Student: How does a small helical binder grip a site where greasy side chains lie among charged ones? It has to cover the nonpolar surface without stranding a charge away from water. The target is adenylosuccinate synthase from Enterobacterales, and the design is a 65-residue minibinder.

Target sequence: MTHAELNDIARRWLLRAESARGPGCKIALNEVGAVGDSERADAWGYRWGWRGGSVLVEVKVSRSDFLRDKHKPHRQRGGLGDYRYYMCPEGIINISDLPDRWGLLWVNKRGHVKLVAGHICCLVGNSWGGNRDLIYAWQHEVDMDVERGLLAYMLHRVGDPDALLQEQRAYLRENARQANKINELEQHRRDDSHTIYRLRRELARHSIPDPTQGNDLLSIFP

Starting binder: SRERRFLLMFSYIFFAVMSQPGGPSEEEIEEILREVAALARELGMSPAFAQYYLNKARAILESFR

This is the structural model for those sequences.
């Protein structure tokens, strides 16, 4: 299973509802990093509200990749994600391998994600309030200015919301025009076929040999 | 802090139960409670702290049965 495949699985998992034992993020993105930061998270999601926070997923496709990553200095303070997870093919990383406050997601051969460790495991009986102490023990010290900058930069790249909606409407109008043109061309093809059929019948009625026999009559007309 | 360390290790005790099909047996529950008690003693938690989390652990484990 490739790094890119796991990245997409991680993004989809971030959007998984709490009722399905997911983090319930409202947005999830791949390859995310702050402006001016050369390091990019494989997947990052955010959930607003009093249960809110950011969730980081780092994808590891091999054990050697994991061992290099866990020694990086920024794993101690700052960076992205109030809650942080490694994701890997099943068995590459075990609970005993995890740095402090990092969870673990296993992906099986079919692409199914198993929650092995992390703050979401503490949502026993849908009791977020009763288990807050267990959940918050998993929290990292996020650089709030870095995450604020990330969100602001992404909003800046979206630009003017009215301009974006106008672009979307223009795209939908063009798609509709193309669909109508396809339907129009298919109707012309059907009409031409009926015309050819009628002309061939007329030729046969007068015992005149069909000059188009063996050829596609449509290829003869301009 | 010792409290955060206790809470993280407490969480790991429950991950194994939560990842298994079916609920824990009475024997498994008692073993887990002994592990929670031992963790509290090892980290030097107060008796009140330890009793609170032993009660929480039992309630959680019984909810899986």
């Amino acid at each position: 299973m490739t790094h890119a495949e796991l990245n997409d699985i991680a993004r989809r998992w971030l959007l998984r509802a709490e009722s399905a034992r997911g983090p319930g993020c409202k947005i999830a993105l791949n390859e995310v990093g702050a402006v001016g930061d050369s390091e990019r998270a494989d997947a990052w999601g955010y959930r607003w509200g009093w249960r809110g926070g950011s969730v980081l997923v780092e994808v590891k496709v091999s054990r050697s990749d994991f061992l290099r990553d866990k020694h990086k200095p920024h794993r101690q303070r700052g960076g992205l994600g109030d809650y942080r997870y490694y994701m890997c093919p099943e068995g590459i990383i075990n609970i005993s391998d995890l740095p402090d406050r990092w969870g673990l997601l296993w992906v099986n051969k079919r692409g199914h994600v198993k929650l092995v460790a992390g703050h979401i495991c503490c949502l026993v009986g849908n009791s977020w309030g009763g288990n807050r102490d267990l959940i918050y023990a998993w929290q990292h010290e996020v650089d709030m200015d870095v995450e604020r900058g990330l969100l602001a930069y992404m909003l800046h790249r979206v630009g003017d919301p009215d301009a974006l909606l106008q672009e979307q409407r223009a795209y939908l109008r063009e798609n509709a025009r193309q669909a109508n043109k396809i339907n129009e061309l298919e109707q012309h093809r059907r009409d031409d076929s009926h015309t050819i059929y009628r002309l061939r019948r007329e030729l046969a009625r007068h015992s005149i040999p069909d000059p188009t026999q063996g050829n596609d009559l449509l290829s003869i007309f301009p | 802090s010792r409290e955060r360390r206790f809470l993280l290790m407490f969480s790991y005790i429950f991950f194994a139960v939560m990842s298994q099909p079916g609920g824990p047996s009475e024997e498994e529950i008692e073993e887990i409670l002994r592990e929670v008690a031992a963790l509290a003693r090892e980290l030097g938690m107060s008796p009140a702290f330890a009793q609170y989390y032993l009660n929480k652990a039992r309630a959680i484990l019984e909810s899986f049965r």

Tutor: Every structure and every effect on binding we discuss is a computational prediction, not a measurement. Each round alters the best design so far, the baseline, and is compared with it.

Student: After the Y12K substitution in the binder, does binding go down?

Tutor: Yes, predicted binding goes down. Y12, in the binder's first helix, rests against target I95 and W138, and with lysine there the binder cannot be placed reliably. Losing the ring may cost useful packing in this sequence. The starting design remains the baseline.

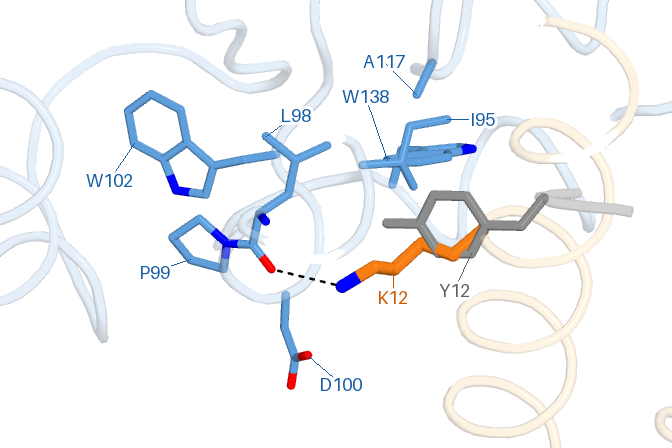
Binder Y12K near target I95 and W138, with the old side chain gray, the new one orange and target residues blue. In every panel, a dashed line is a polar contact in that particular model; the text follows the consensus of the predictions, so the two can differ.

Student: Is the effect of L8V together with Y12K positive, negative, or null?

Tutor: Positive for predicted affinity. In the first helix, V8 keeps leucine's contacts with target R101, A137 and W138, while K12 lies against target I95 and W138, presumably through its hydrocarbon stem. Binder F15 gains target I95, though binder R4 loses hydrogen bonds to the backbone of target Y136 and A137, and binder S11 stops packing against W138.

Since Y12K alone does worse, L8V makes the difference when lysine is present, perhaps because a shorter side chain lets the helix settle differently. Both substitutions enter the baseline.

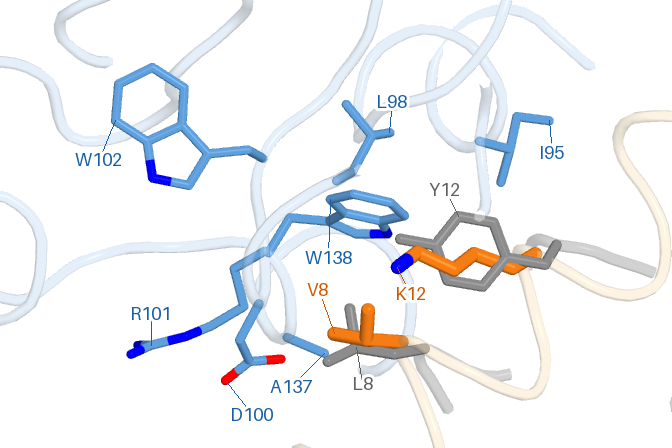
Binder L8V and Y12K with target I95, R101, A137 and W138.

Student: Would ordering S11Y give me a better binder than I have now?

Tutor: No, it is predicted to be a far worse binder. In the baseline, S11 on the first helix touches target W128 and hydrogen-bonds to target W138. The tyrosine variant has no dependable binding arrangement. Tyrosine also has a hydroxyl, but on a ring that probably does not fit here. Serine stays.

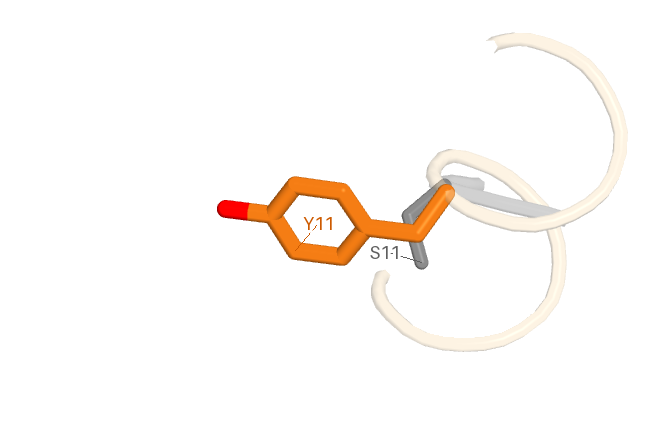
Binder S11Y, with the baseline overlaid on the variant's pose and no target residue near enough to draw.

Student: How does F15Y compare with the baseline in affinity?

Tutor: It falls short in the prediction. F15, on the first helix, sits among target I95, A117, C121 and W138. Tyrosine trades those for target V116, while binder F64 picks up target V124. The added hydroxyl seems poorly suited to this largely nonpolar patch, so F15 is kept.

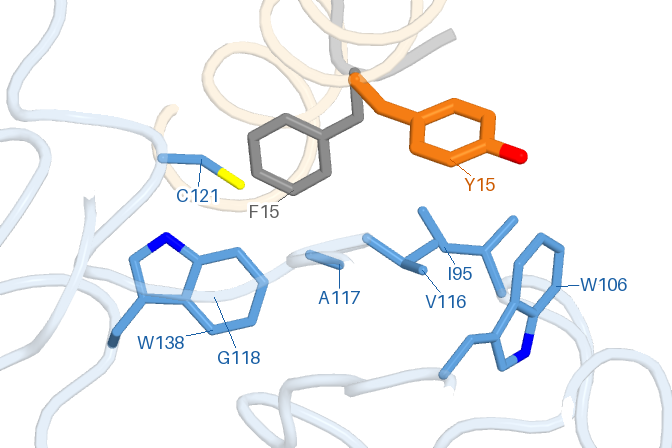
Binder F15Y among target I95, V116, A117, C121 and W138.

Student: Does S19D give better affinity than the baseline has?

Tutor: Yes, far better predicted affinity. S19, in a binder loop, only grazes target K114, whereas aspartate forms a salt bridge with target R21. Elsewhere, binder R4 gains a salt bridge with target E141, and binder F64 meets target V124. The likely benefit is that a nearly idle position now offers a negative charge to a positive neighbor. D19 is carried forward.

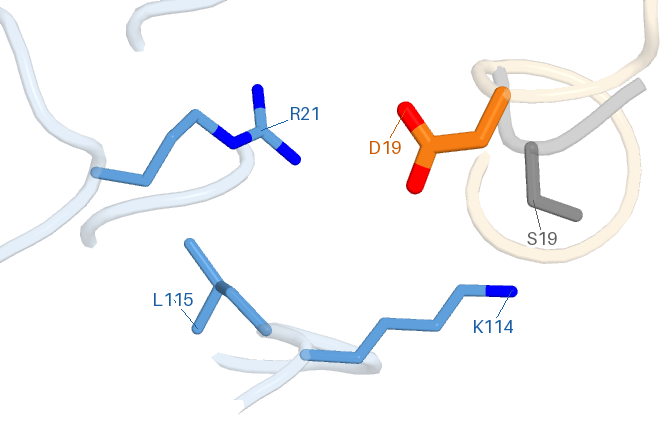
Binder S19D beside target R21, K114 and L115.

Student: With L7A and Y53R together, does binding go down?

Tutor: Yes, computed binding drops sharply. L7 on the first helix covers target D133, L134 and A137, and Y53 on the third helix hydrogen-bonds to target D133. With both replaced, the binder's position becomes uncertain. Alanine removes much of leucine's nonpolar surface, and arginine may not reproduce tyrosine's geometry, but this round cannot divide the blame. Neither is kept.

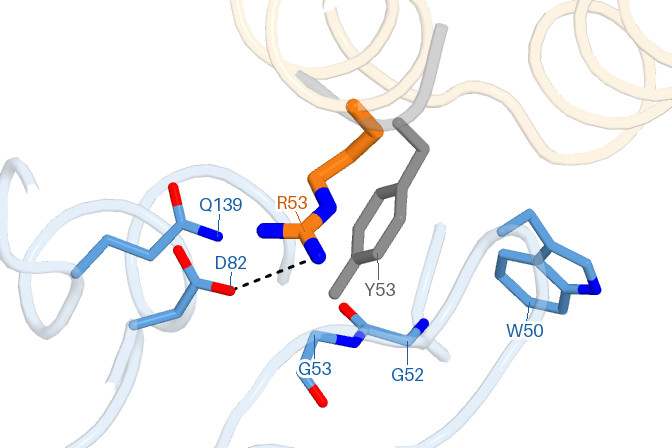
Binder Y53R, with the baseline overlaid on the variant's pose, near target W50, D82 and Q139.

Student: Is the effect of S11W on affinity positive, negative, or null?

Tutor: Strongly negative, as modelled. Binder S11 hydrogen-bonds to target W138, and no trustworthy complex emerges with tryptophan in its place. As with tyrosine, a large ring probably crowds a spot where the helix runs close to the target. The baseline is unchanged.

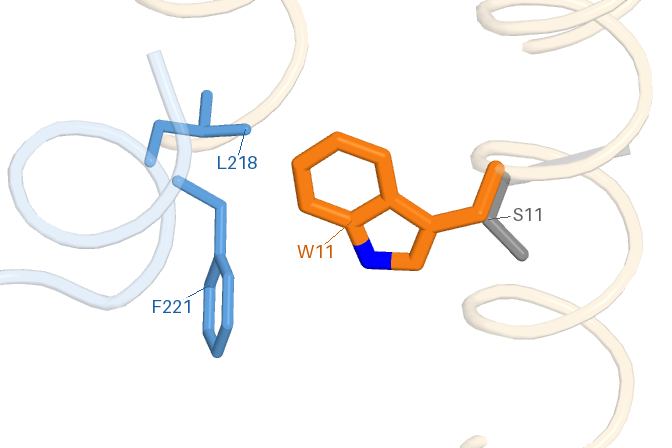
Binder S11W, with the baseline overlaid on the variant's pose, near target L218 and F221.

Student: Would ordering F15Y on the baseline that carries D19 give me a better binder?

Tutor: No, a far worse one is expected. This time tyrosine keeps target I95, A117 and C121 and hydrogen-bonds to the backbone of target G118. However, it loses target W138, and binder R4 loses its salt bridge with target E141. A new hydrogen bond need not repay the cost of taking a hydroxyl out of water, which may be the trouble here. F15 stays.

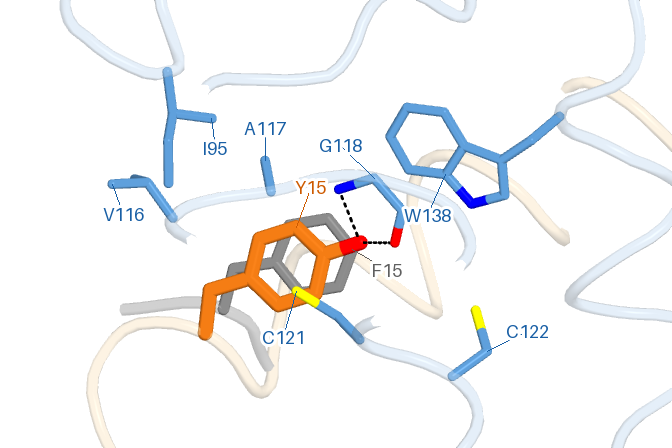
Binder F15Y with target I95, A117, G118, C121 and W138.

Student: How does F15Y combined with F64I compare with the baseline?

Tutor: Its predicted affinity falls far short. Y15 again touches target I95, A117 and C121 but misses W138. On the third helix, I64 contacts target V124 just as phenylalanine does. F15Y alone already does much worse, so we learn only that F64I does not rescue it. Both are dropped.

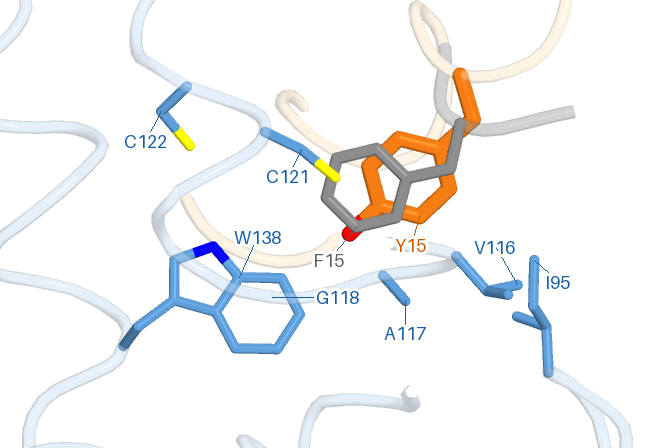
The F15Y substitution of this pair, with target I95, A117, C121 and W138.

Student: Does Y53K give better affinity than the baseline has?

Tutor: No, much poorer predicted affinity. Binder Y53 hydrogen-bonds to target D133, and although lysine looks like a natural partner for aspartate, the variant finds no convincing placement. Together with the round containing Y53R, this suggests that positive charge cannot replace a hydroxyl held in place by a rigid ring. Y53 remains.

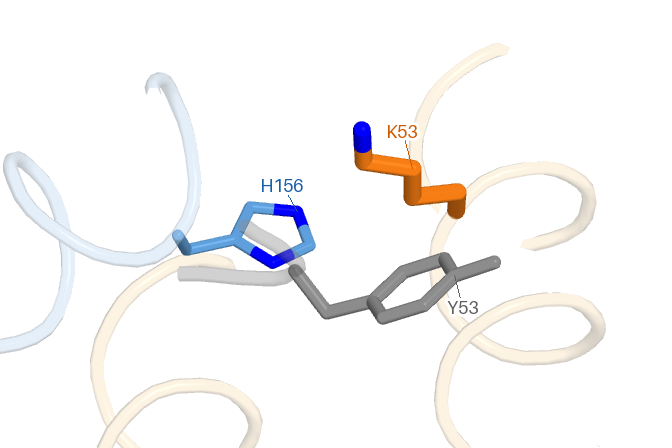
Binder Y53K, with the baseline overlaid on the variant's pose, near target H156.

Student: After K56T, does binding go down?

Tutor: Yes, it is predicted to go down a long way. From the third helix, K56 forms a salt bridge with target D133, hydrogen-bonds to the backbone of target G130 and leans on target L134. Threonine, short and uncharged, makes no lasting contact. Binder I60 gains target W128, but binder R4, Y53 and F64 lose their links to target E141, D133 and V124, respectively. Lysine's reach and charge seem to steady the wider interface, and it is retained.

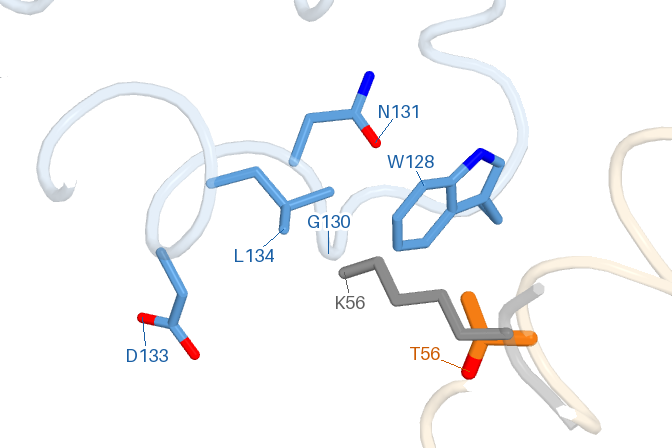
Binder K56T with target W128, G130, D133 and L134.

Student: Is the effect of F15W positive, negative, or null?

Tutor: Negative for computed affinity. Tryptophan touches the same target residues as phenylalanine, I95, A117, C121 and W138, so the local contacts do not explain the result. Binder R4 does lose its salt bridge with target E141, possibly because the bigger ring nudges the helix. The baseline keeps F15.

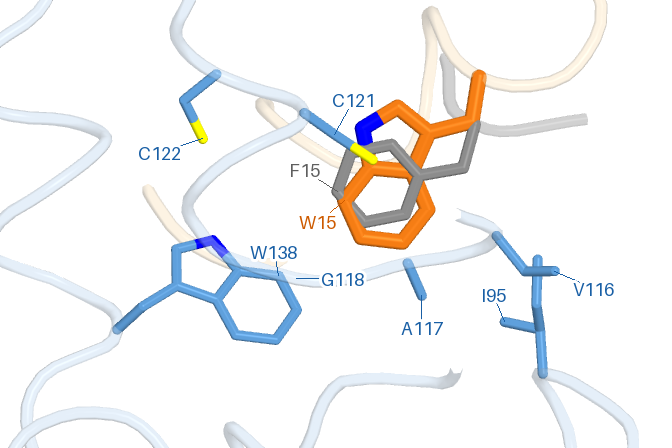
Binder F15W among target I95, A117, C121 and W138.

Student: Would ordering F10W give me a better binder?

Tutor: No, the prediction is a much worse binder. F10, in the first helix, lies against target L134, and with tryptophan it is unclear where the binder sits. The larger ring may not fit the space that phenylalanine occupies. The substitution is set aside.

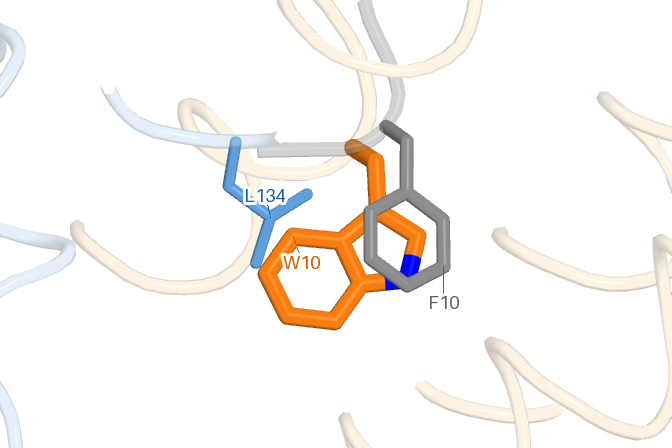
Binder F10W beside target L134.

Student: How does F10V compare with the baseline in affinity?

Tutor: It falls far short as modelled. Valine fails to hold phenylalanine's contact with target L134, although binder Y53 gains packing against target D133. With both a larger and a smaller side chain faring badly, this position appears sensitive to size and shape. F10 stays.

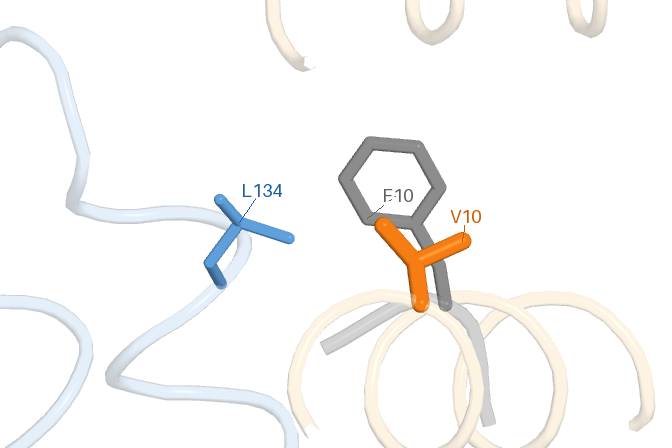
Binder F10V beside target L134.

Student: Does F14V give better affinity than the baseline has?

Tutor: Yes, better predicted affinity. Neither residue at this first-helix position makes a persistent contact with the target. Binder M18 gains target L115, while binder S11 loses its hydrogen bond to target W138 and binder F15 loses target A117 and W138. Those contacts do not readily explain the gain, which may come indirectly from how the helix sits. V14 joins the baseline.

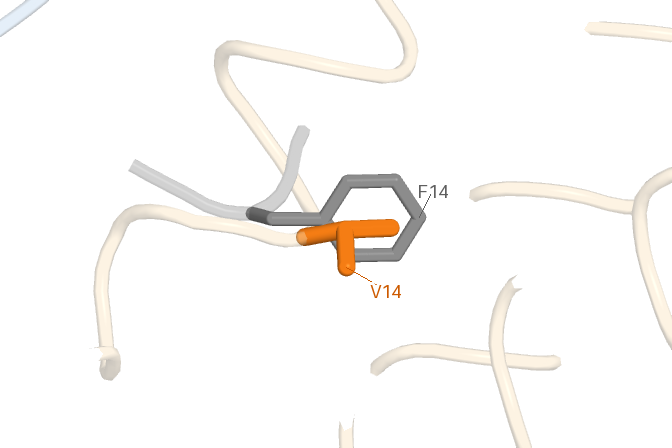
Binder F14V, with no target residue near enough to draw.

Student: With L7Q and S11F together, does binding go down?

Tutor: Yes, predicted binding falls steeply. In the baseline, binder L7 lies across target D133, L134 and A137, and binder S11 rests against target W138. The variant has no well-defined bound position. Glutamine makes a nonpolar contact polar, and phenylalanine puts another ring at position 11, so either or both could be responsible. Neither is carried forward.

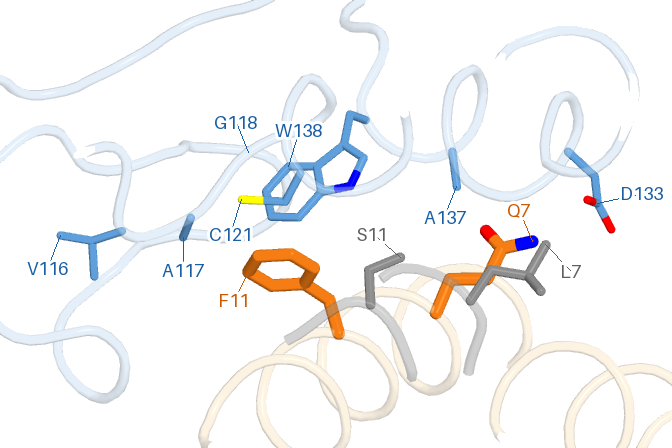
Binder L7Q and S11F with target C121, D133, A137 and W138.

Student: Which design is best overall?

Tutor: The one carrying L8V, Y12K, F14V and S19D. It is predicted to bind far better than the start, and its modelled interface is confident.

Its sequence: SRERRFLVMFSKIVFAVMDQPGGPSEEEIEEILREVAALARELGMSPAFAQYYLNKARAILESFR

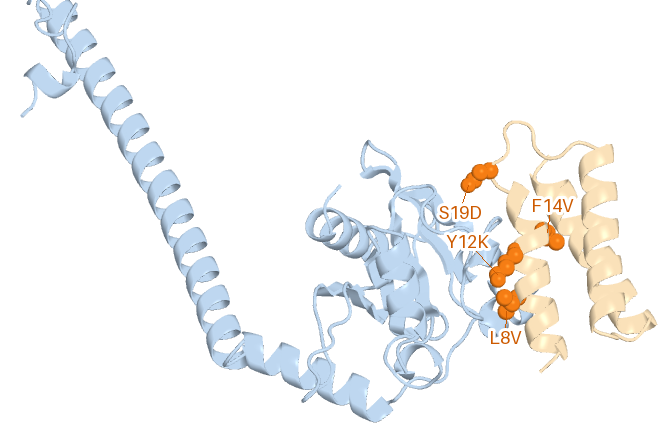
The whole final complex, with the target pale blue, the binder pale orange and side chains that differ from the start as orange spheres.

Student: What does this target want from a binder?

Tutor: The predictions favor a closely fitted first helix. Binder L7 and F10 cover target L134, while V8, a small S11 and K12 gather around target W138, with that lysine favored only alongside V8. Binder F15 meets target C121 and C122, and binder M18 and F64 extend the nonpolar cover to target V124. Away from direct contact, valine is preferred to phenylalanine at binder position 14.

Around that core, they favor well-placed polar partners: an acidic binder D19 for target R21, binder Y53 and a long, positive K56 for target D133, and binder R4 for the backbone of target A137 and Q139. In the binder, they argue against rings at position 11, valine or tryptophan at 10, a hydroxyl or larger ring at 15, lysine at 53 and a short, neutral side chain at 56.